Interviewer: The target is the HPr-rel-A system PqqD family peptide chaperone from a Bacteroidales bacterium.

Target sequence: MKVNQSIAISENGFIFNPITGDTFTLNDSGFQILTMLKSGKSQDEIKDKLLSEYEVDELVLERYLQDFISDLKRNNLLLEE

Starting minibinder: QNNILPRNYLIFEHVKDEEELKEFFRKQYGKNLTPEQQAELDKILDLLAEQFEKGNLTAEFVEKKLAEFEKKLQ

In silico complex, binder last:
């Protein structure tokens, strides 16, 4: 999966698709995850990074990532490869 | 430690015309700008809106212009 190349991503965490006019605002954690995905990190690599930064159970984090990635795909921010 | 993982959220809005595009971008910066910074943002938004109305706006152009502006805020 990869980040849609047609979206503009600002350094302050908002997203704009100039083709559709769709906009998205993420909180800081969501933006961090999207940025890691854009850099090519796998879901497992992102999980490991977040486990090192936050106080969270690994299984809870796995669900958190799966749910967020599904939301990104639903909104065409992530594309299947 | 106090590093609690916050709930994710993703807020969706649709911009249909030049006025809504400018309003969306102003909202992302507006409460912390000086009058001079606001005037600079408005100039950038006019450029973005012009390209959007013509159907020529690209993600690269948006990112470049906003990154240039955001560097001036620091």
């Amino acid at each position: 999966m990869k980040v849609n190349q047609s979206i503009a991503i600002s350094e302050n965490g908002f997203i704009f698709n100039p083709i559709t006019g769709d906009t998205f605002t993420l909180n800081d954690s969501g933006f961090q995850i999207l940025t890691m995905l854009k850099s090519g990190k796998s879901q497992d690599e992102i999980k490991d990074k977040l486990l090192s930064e936050y106080e969270v159970d690994e299984l809870v984090l796995e669900r958190y990532l799966q749910d967020f990635i599904s939301d990104l795909k639903r909104n065409n921010l992530l594309l299947e490869e | 430690q106090n590093n609690i993982l916050p709930r994710n959220y993703l807020i969706f809005e649709h911009v249909k015309d030049e006025e809504e595009l400018k309003e969306f971008f102003r909202k992302q910066y507006g409460k912390n700008l000086t009058p001079e910074q606001q005037a600079e943002l408005d100039k950038i938004l006019d450029l973005l809106a012009e390209q959007f109305e013509k159907g020529n706006l690209t993600a690269e152009f948006v990112e470049k212009k906003l990154a240039e502006f955001e560097k001036k805020l620091q």

All structures and mutation effects here are computed predictions, not measurements.

In the first trial, is the binder predicted to attach better after L5M, Y9L, Q28L and E63W?

Designer: No, it is predicted to attach far less well. The original residues touch widely spread parts of the target, including Tyr54, Leu26, Phe14 and Ala8. The variant cannot be placed reliably, so its contacts offer no explanation. The starting design remains the baseline.

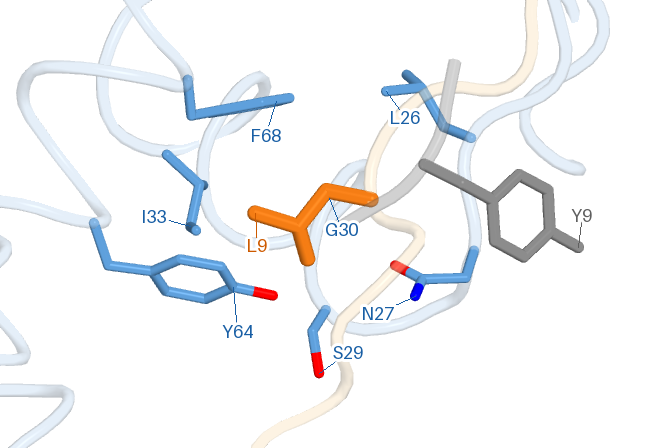
Y9L beside target Leu26, Asn27 and Phe68, with the old side chain gray, the new one orange and target residues blue. These views use one predicted model apiece and draw its polar contacts as dashes; the text follows the consensus of the predictions, so the two can differ.

Interviewer: What is the expected outcome of Y9T, V15A, F24Y and F25W?

Designer: Diminished binding is expected, so the baseline stays. Binder position 15 loses its backbone hydrogen bond to target Gly21, and position 24 leaves target Phe14. Binder Trp25 still meets target Phe14 and Phe16, but binder Phe52 loses the latter. A looser fit around these rings may contribute.

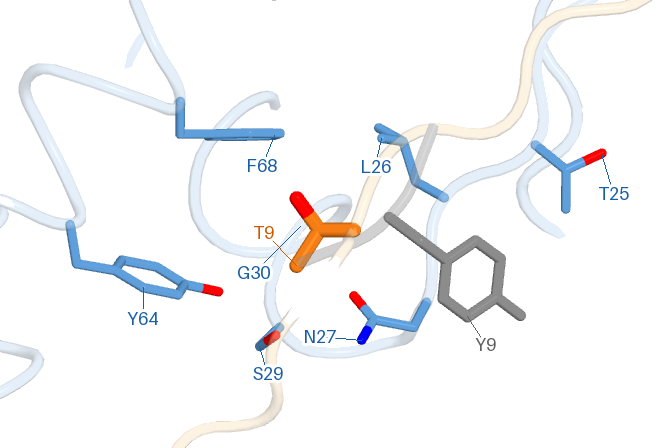
Y9T near target Thr25, Leu26 and Asn27.

Interviewer: Would the F25N variant be expected to bind less well than the baseline?

Designer: Yes, weaker binding is predicted, and the mutation is dropped. Phe25, in the binder's first helix, lies against target Phe14 and Phe16. Asparagine reaches only Phe14, and binder Leu21 also loses Phe16. A small polar amide is presumably poor cover for two hydrophobic rings.

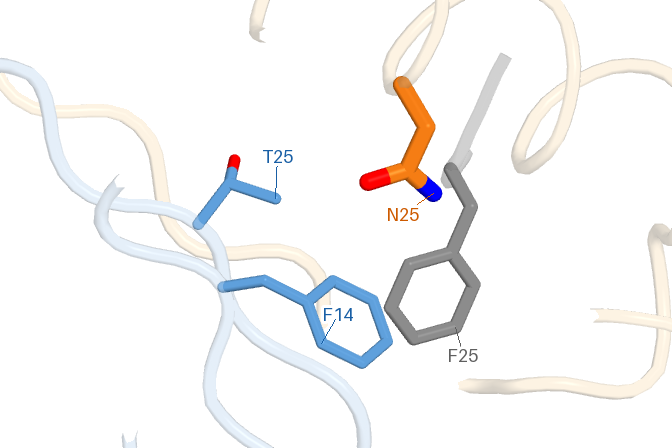
F25N near target Phe14 and Thr25, with the old binder overlaid on the new pose.

Interviewer: Is complex formation favored or disfavored by E13K, L21V, Q28N and A67P?

Designer: Strongly disfavored in the prediction, so none is kept. Binder Leu21 and Gln28, which touch target Phe16 and Phe14 respectively, both get shorter, and proline could disrupt the third helix. With no dependable bound structure, these are only possible causes.

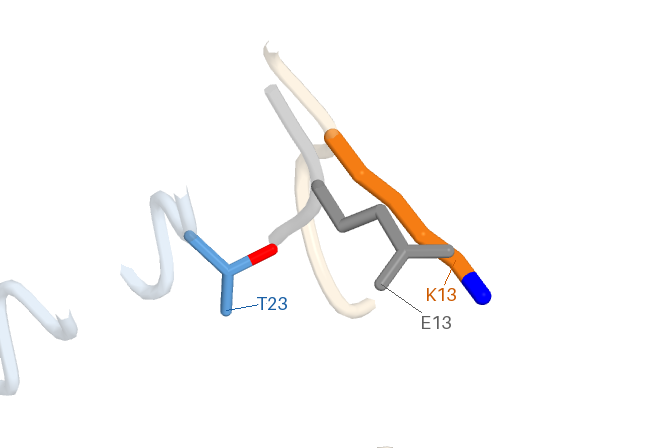
E13K beside target Thr23.

Interviewer: Do L5D, F12M, E13G and Q28Y weaken the predicted interaction?

Designer: No, the modelled interaction tightens, and this becomes the baseline. Binder Gln28 touches only target Phe14, whereas tyrosine also covers Asn12 and Gly13. In the binder's strand, Met12 retains target Phe24 and Gly13 keeps its backbone pairing with target Thr23. Binder Asp5 gives up leucine's contacts with target Tyr54 and Tyr64. The broad ring at 28 may help, but its effect isn't isolated.

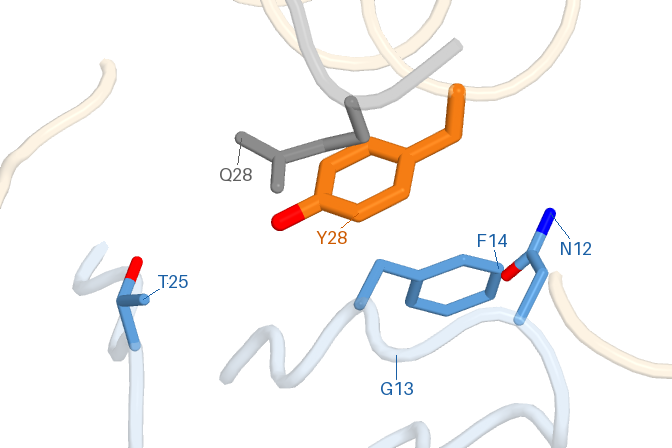
Q28Y with target Asn12, Gly13, Phe14 and Thr25.

Interviewer: Is the binder expected to attach better after I11R?

Designer: No, predicted attachment is about as before, so isoleucine stays. This strand position pairs with target Thr25 through its backbone, which either residue can supply. The arginine side chain finds no partner.

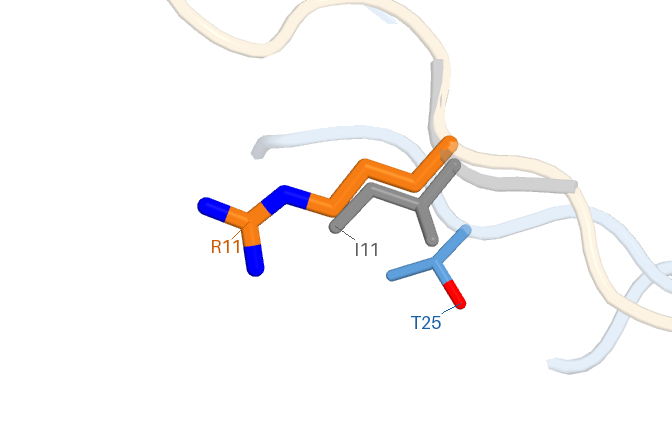
I11R beside target Thr25.

Interviewer: What outcome is expected from I11V, F25L, L57Y and V62A?

Designer: Greatly diminished binding is expected, and the baseline holds. Binder Val11 preserves the backbone pairing, but positions 25 and 57 both lose target Phe16. Binder Ala62 loses target Phe14 and only grazes Ala8. Together they seem to thin the hydrophobic cover over the target's two rings.

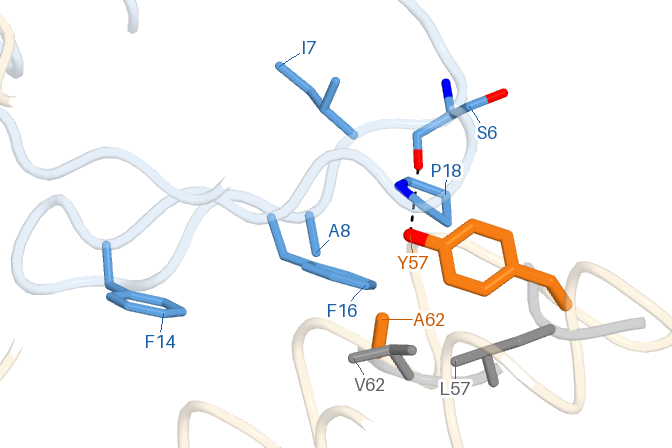
L57Y and V62A near target Ala8, Phe14, Phe16 and Pro18.

Interviewer: Would the E63R variant be expected to bind less well?

Designer: No, comparable binding is predicted, and glutamate stays. From the binder's third helix, Glu63 touches target Ala8 and hydrogen-bonds to the Ile9 backbone. Arginine bonds instead to the backbone of target Gln5 and Ile7, apparently an even trade.

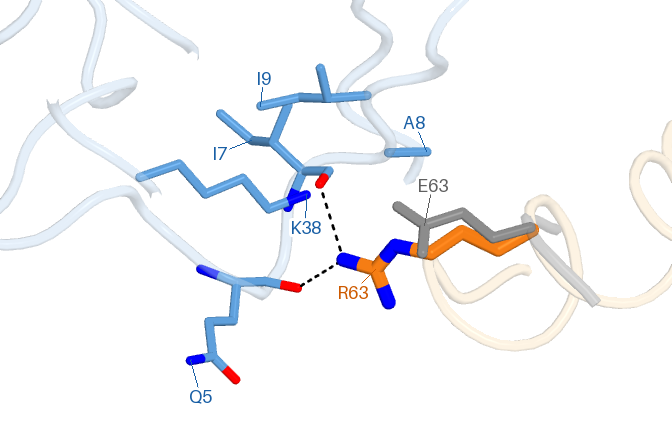
E63R among target Gln5, Ile7, Ala8, Ile9 and Lys38.

Interviewer: Does N2P favor or disfavor complex formation?

Designer: Neither, by the prediction, so it isn't adopted. Binder Asn2 touches target Tyr54 and pairs with the Glu55 backbone. Proline, which lacks a backbone NH, simply rests against Glu55. That bond near the binder's tip seems dispensable.

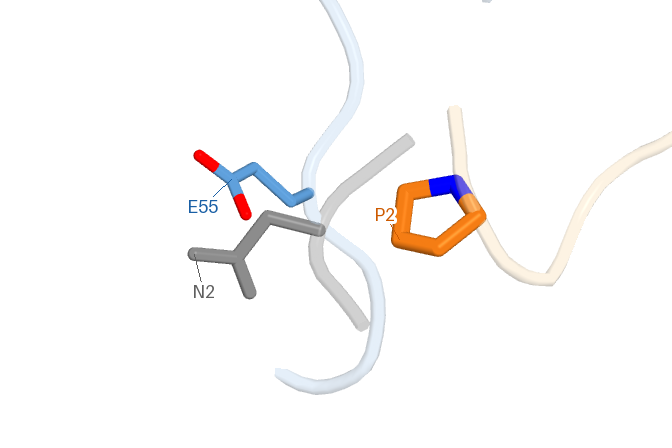
N2P beside target Glu55, with the old binder overlaid on the new pose.

Interviewer: Do N2Q, P6M, R7A and Y9L weaken the modelled interaction?

Designer: Yes, they are predicted to weaken it and are discarded. Binder Met6 adds target Leu61, and Leu9 gains target Ser29, Gly30, Ile33 and Phe68. However, binder position 7 loses its bond to target Asn27, and the first helix region loses contacts with target Asn12, Gly13 and Phe16. Those losses may outweigh the local gains.

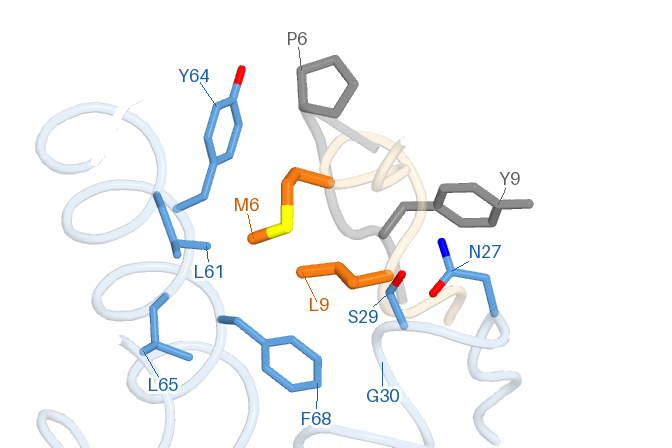
Y9L and P6M near target Asn27, Leu61, Tyr64 and Phe68.

Interviewer: After I4D, I11R and V15A, is the binder expected to attach better?

Designer: No, it is predicted to attach less well, leaving the baseline unchanged. Ile4, in the binder's opening loop, lies against target Ser29, Tyr54 and Val56, while charged aspartate makes no lasting contact. Binder Ala15 keeps its backbone bond but loses target Phe16. Since I11R alone changes little, the lost hydrophobic contacts are the likelier cause.

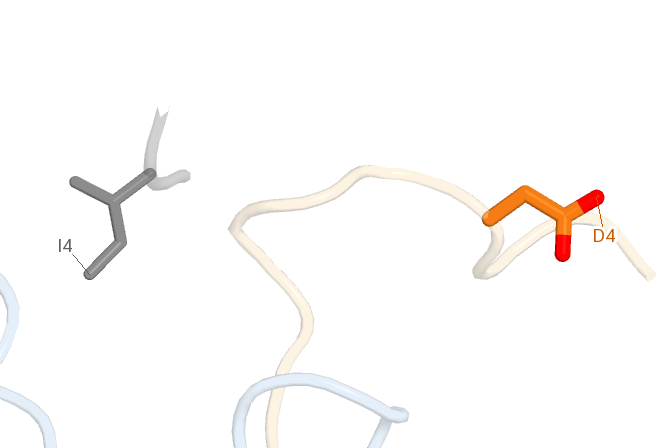
I4D, with the old binder overlaid on the new pose and no target residue close enough to draw.

Interviewer: What is the expected outcome of P6S, L10R, H14Q and V15A?

Designer: Improved binding is expected, and all four enter the baseline. Binder Leu10's contacts with target Phe24 and Leu26 go, and Arg10 makes the backbone bond to target Thr25 previously seen at position 11. Binder Met12 gains a backbone bond with target Thr23, and Gln14 adds a bond to target Thr20. Binder Ser6 retains target Tyr64, while Ala15 sits against target Gly21. The strand appears to realign favorably, though no single mutation can take credit.

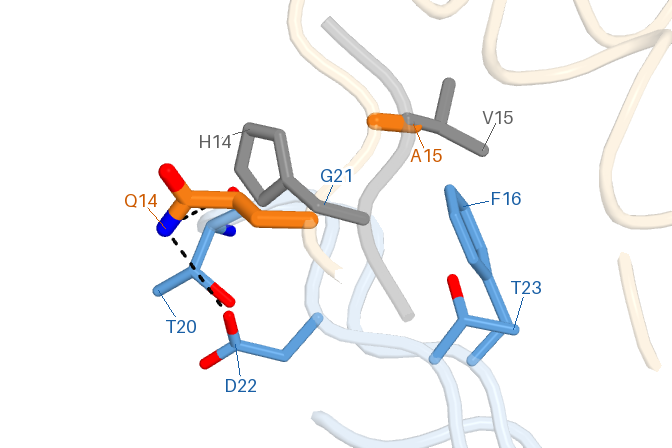
H14Q and V15A with target Phe16, Thr20, Gly21, Asp22 and Thr23.

Interviewer: Would the N3R variant be expected to bind less well?

Designer: No, similar binding is predicted, and asparagine remains. Binder Asn3 only brushes target Tyr54 and Glu55, and arginine only brushes Tyr54, so there is probably little at stake.

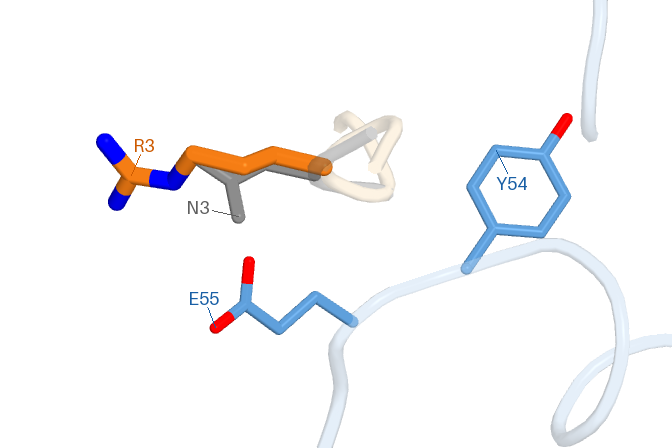
N3R near target Tyr54 and Glu55.

Interviewer: Is complex formation favored or disfavored by L57Y, E63S and E70R?

Designer: It is predicted to be heavily disfavored, so the baseline stands. Binder Leu57 touches target Pro18, Glu63 bonds to target Ile9, and Glu70 bonds to target Asn12. Arginine at 70 might ease repulsion from target Glu11, yet the variant has no trustworthy placement, and the cause stays unresolved.

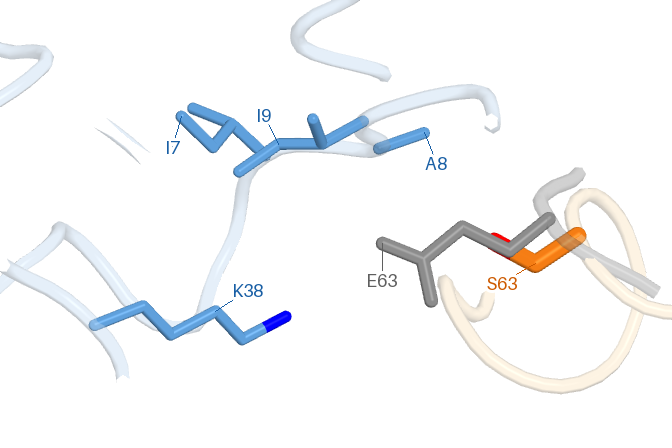
E63S near target Ile7, Ala8, Ile9 and Lys38, with the variant overlaid on the earlier design's pose.

Interviewer: Do Q14R, F24V, F52W and E63D weaken the predicted interaction?

Designer: Yes, the computed interaction weakens greatly, and they are dropped. Binder Arg14 gains a salt bridge to target Asp22 but loses the bond to Thr20. Binder Val24 adds target Phe14, and Asp63 keeps glutamate's contacts. In the second helix, Phe52 spans target Phe16, Pro18 and Gly21, whereas tryptophan engages only Pro18. The bulkier ring may fit poorly.

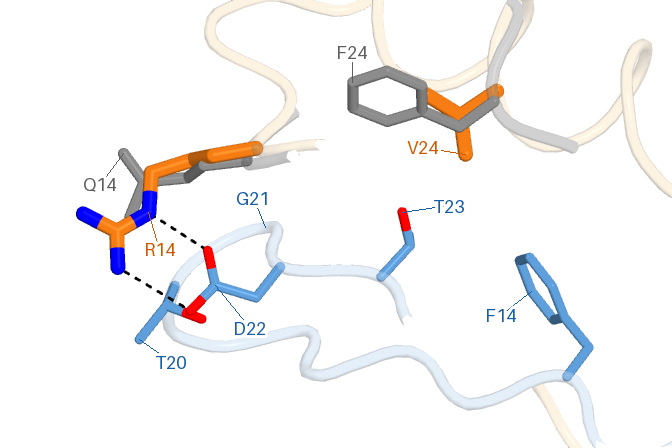
Q14R and F24V near target Phe14, Thr20, Asp22 and Thr23.

Interviewer: Is the binder expected to attach better after Y9L alone?

Designer: Yes, it is predicted to attach better, giving a new baseline. Binder Tyr9 now lies against target Phe68 and Asp71, while leucine settles among target Phe24, Leu26, Asp71, Asn75 and Leu77. The realigned strand seems to aim it into a largely hydrophobic pocket, partly vacated by binder Leu10. The earlier trials containing Y9L have other mutations and precede that realignment.

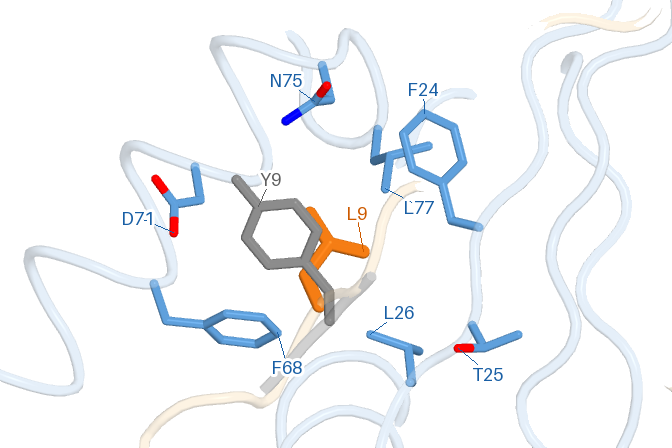
Y9L among target Phe24, Leu26, Phe68, Asp71, Asn75 and Leu77.

Interviewer: What is the expected outcome of F24Y?

Designer: Essentially unchanged binding is expected, so phenylalanine stays. Either ring on the binder's first helix rests against target Thr23, and the added hydroxyl gains no hydrogen bond to the target.

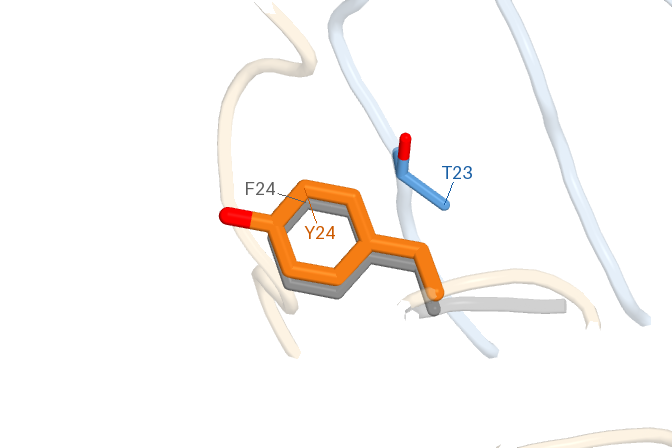
F24Y beside target Thr23.

Interviewer: Would the variant with N8G, I11R and Y28F be expected to bind less well?

Designer: No, better binding is predicted, and all three join the baseline. Binder Gly8 sheds asparagine's contacts with target Tyr64 and Phe68 but keeps the backbone bond to Asn27. Binder Leu9 gains target Phe68 and Leu72, perhaps using the freed space, though it loses Leu26. Binder Arg11 now forms a salt bridge with target Asp22. Binder Phe28 loses tyrosine's bond to target Asn12 but keeps its packing and adds target Gly13. Their contributions can't be separated.

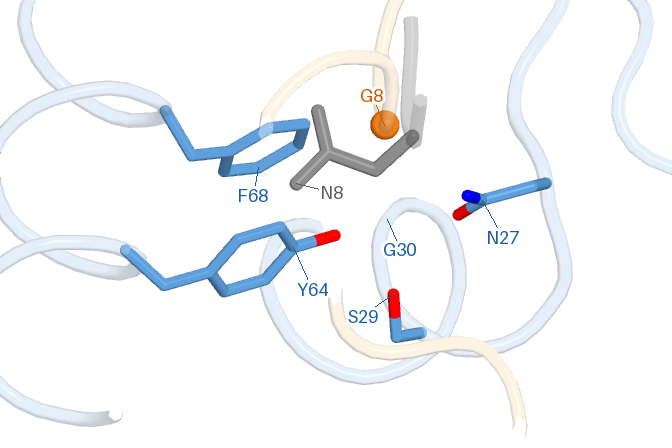
N8G near target Asn27, Gly30, Tyr64 and Phe68.

Interviewer: Do L9Q, M12Q and L73W weaken the modelled interaction?

Designer: Yes, it weakens in the prediction, and they aren't kept. Binder Gln9 hydrogen-bonds to target Asn75 and the Phe68 backbone but loses target Phe24 and Leu77. Binder Gln12 bonds to target Thr25 but loses Phe14, while binder Trp73 makes fuller contact with target Asn12. The new polar bonds apparently fail to repay the lost hydrophobic packing.

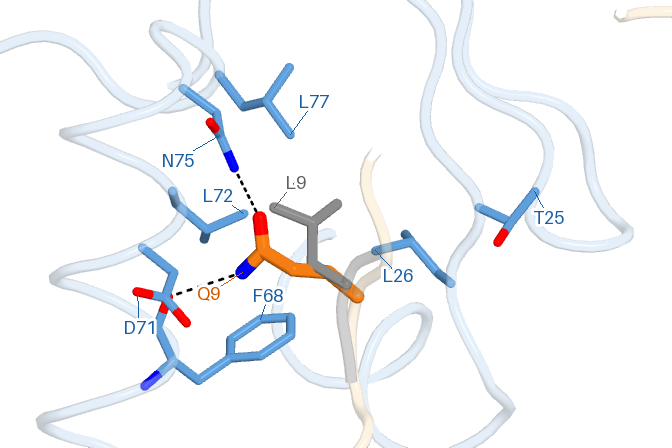
L9Q among target Phe68, Asp71, Leu72, Asn75 and Leu77.

Interviewer: Which design is best overall?

Designer: The baseline reached with N8G, I11R and Y28F. It also carries L5D, P6S, Y9L, L10R, F12M, E13G, H14Q and V15A. Its interface is confidently modelled, and its predicted binding is far better than the starting design's.

Final sequence: QNNIDSRGLRRMGQAKDEEELKEFFRKFYGKNLTPEQQAELDKILDLLAEQFEKGNLTAEFVEKKLAEFEKKLQ

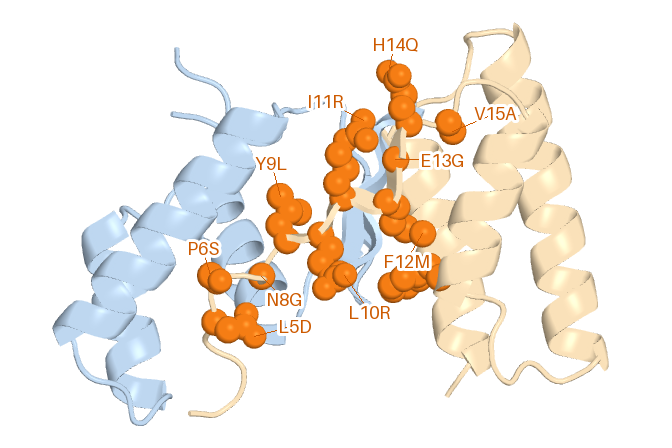
The whole final complex, with the target pale blue, the binder pale orange and side chains that differ from the start as orange spheres.

Interviewer: What does this target want from a binder?

Designer: The predictions favor a binder segment, positions 8 to 15, whose backbone pairs with target Asn27, Thr25, Thr23 and Gly21. In that alignment they favor leucine at 9, the one gain shown by a lone mutation, facing target Phe24, Phe68, Leu72 and Leu77. Hydrophobic Met12, small Gly8 and Arg11 beside target Asp22 have support only in combination.

They also favor hydrophobic cover over target Phe14, Phe16 and Pro18, supplied by binder Leu21, Phe25, Phe28, Phe52 and Leu57, with Val62 against target Ala8. The evidence is most direct for Phe25. The lone mutations at binder positions 2, 3, 24 and 63 make little predicted difference.

The predictions argue against a small polar residue at 25 and, less certainly, against polar replacements at 4, 9 and 12, bulkier rings at 52 and 57, or a smaller residue at 62. A new hydrogen bond or salt bridge does not appear to compensate for uncovering the target's hydrophobic surface.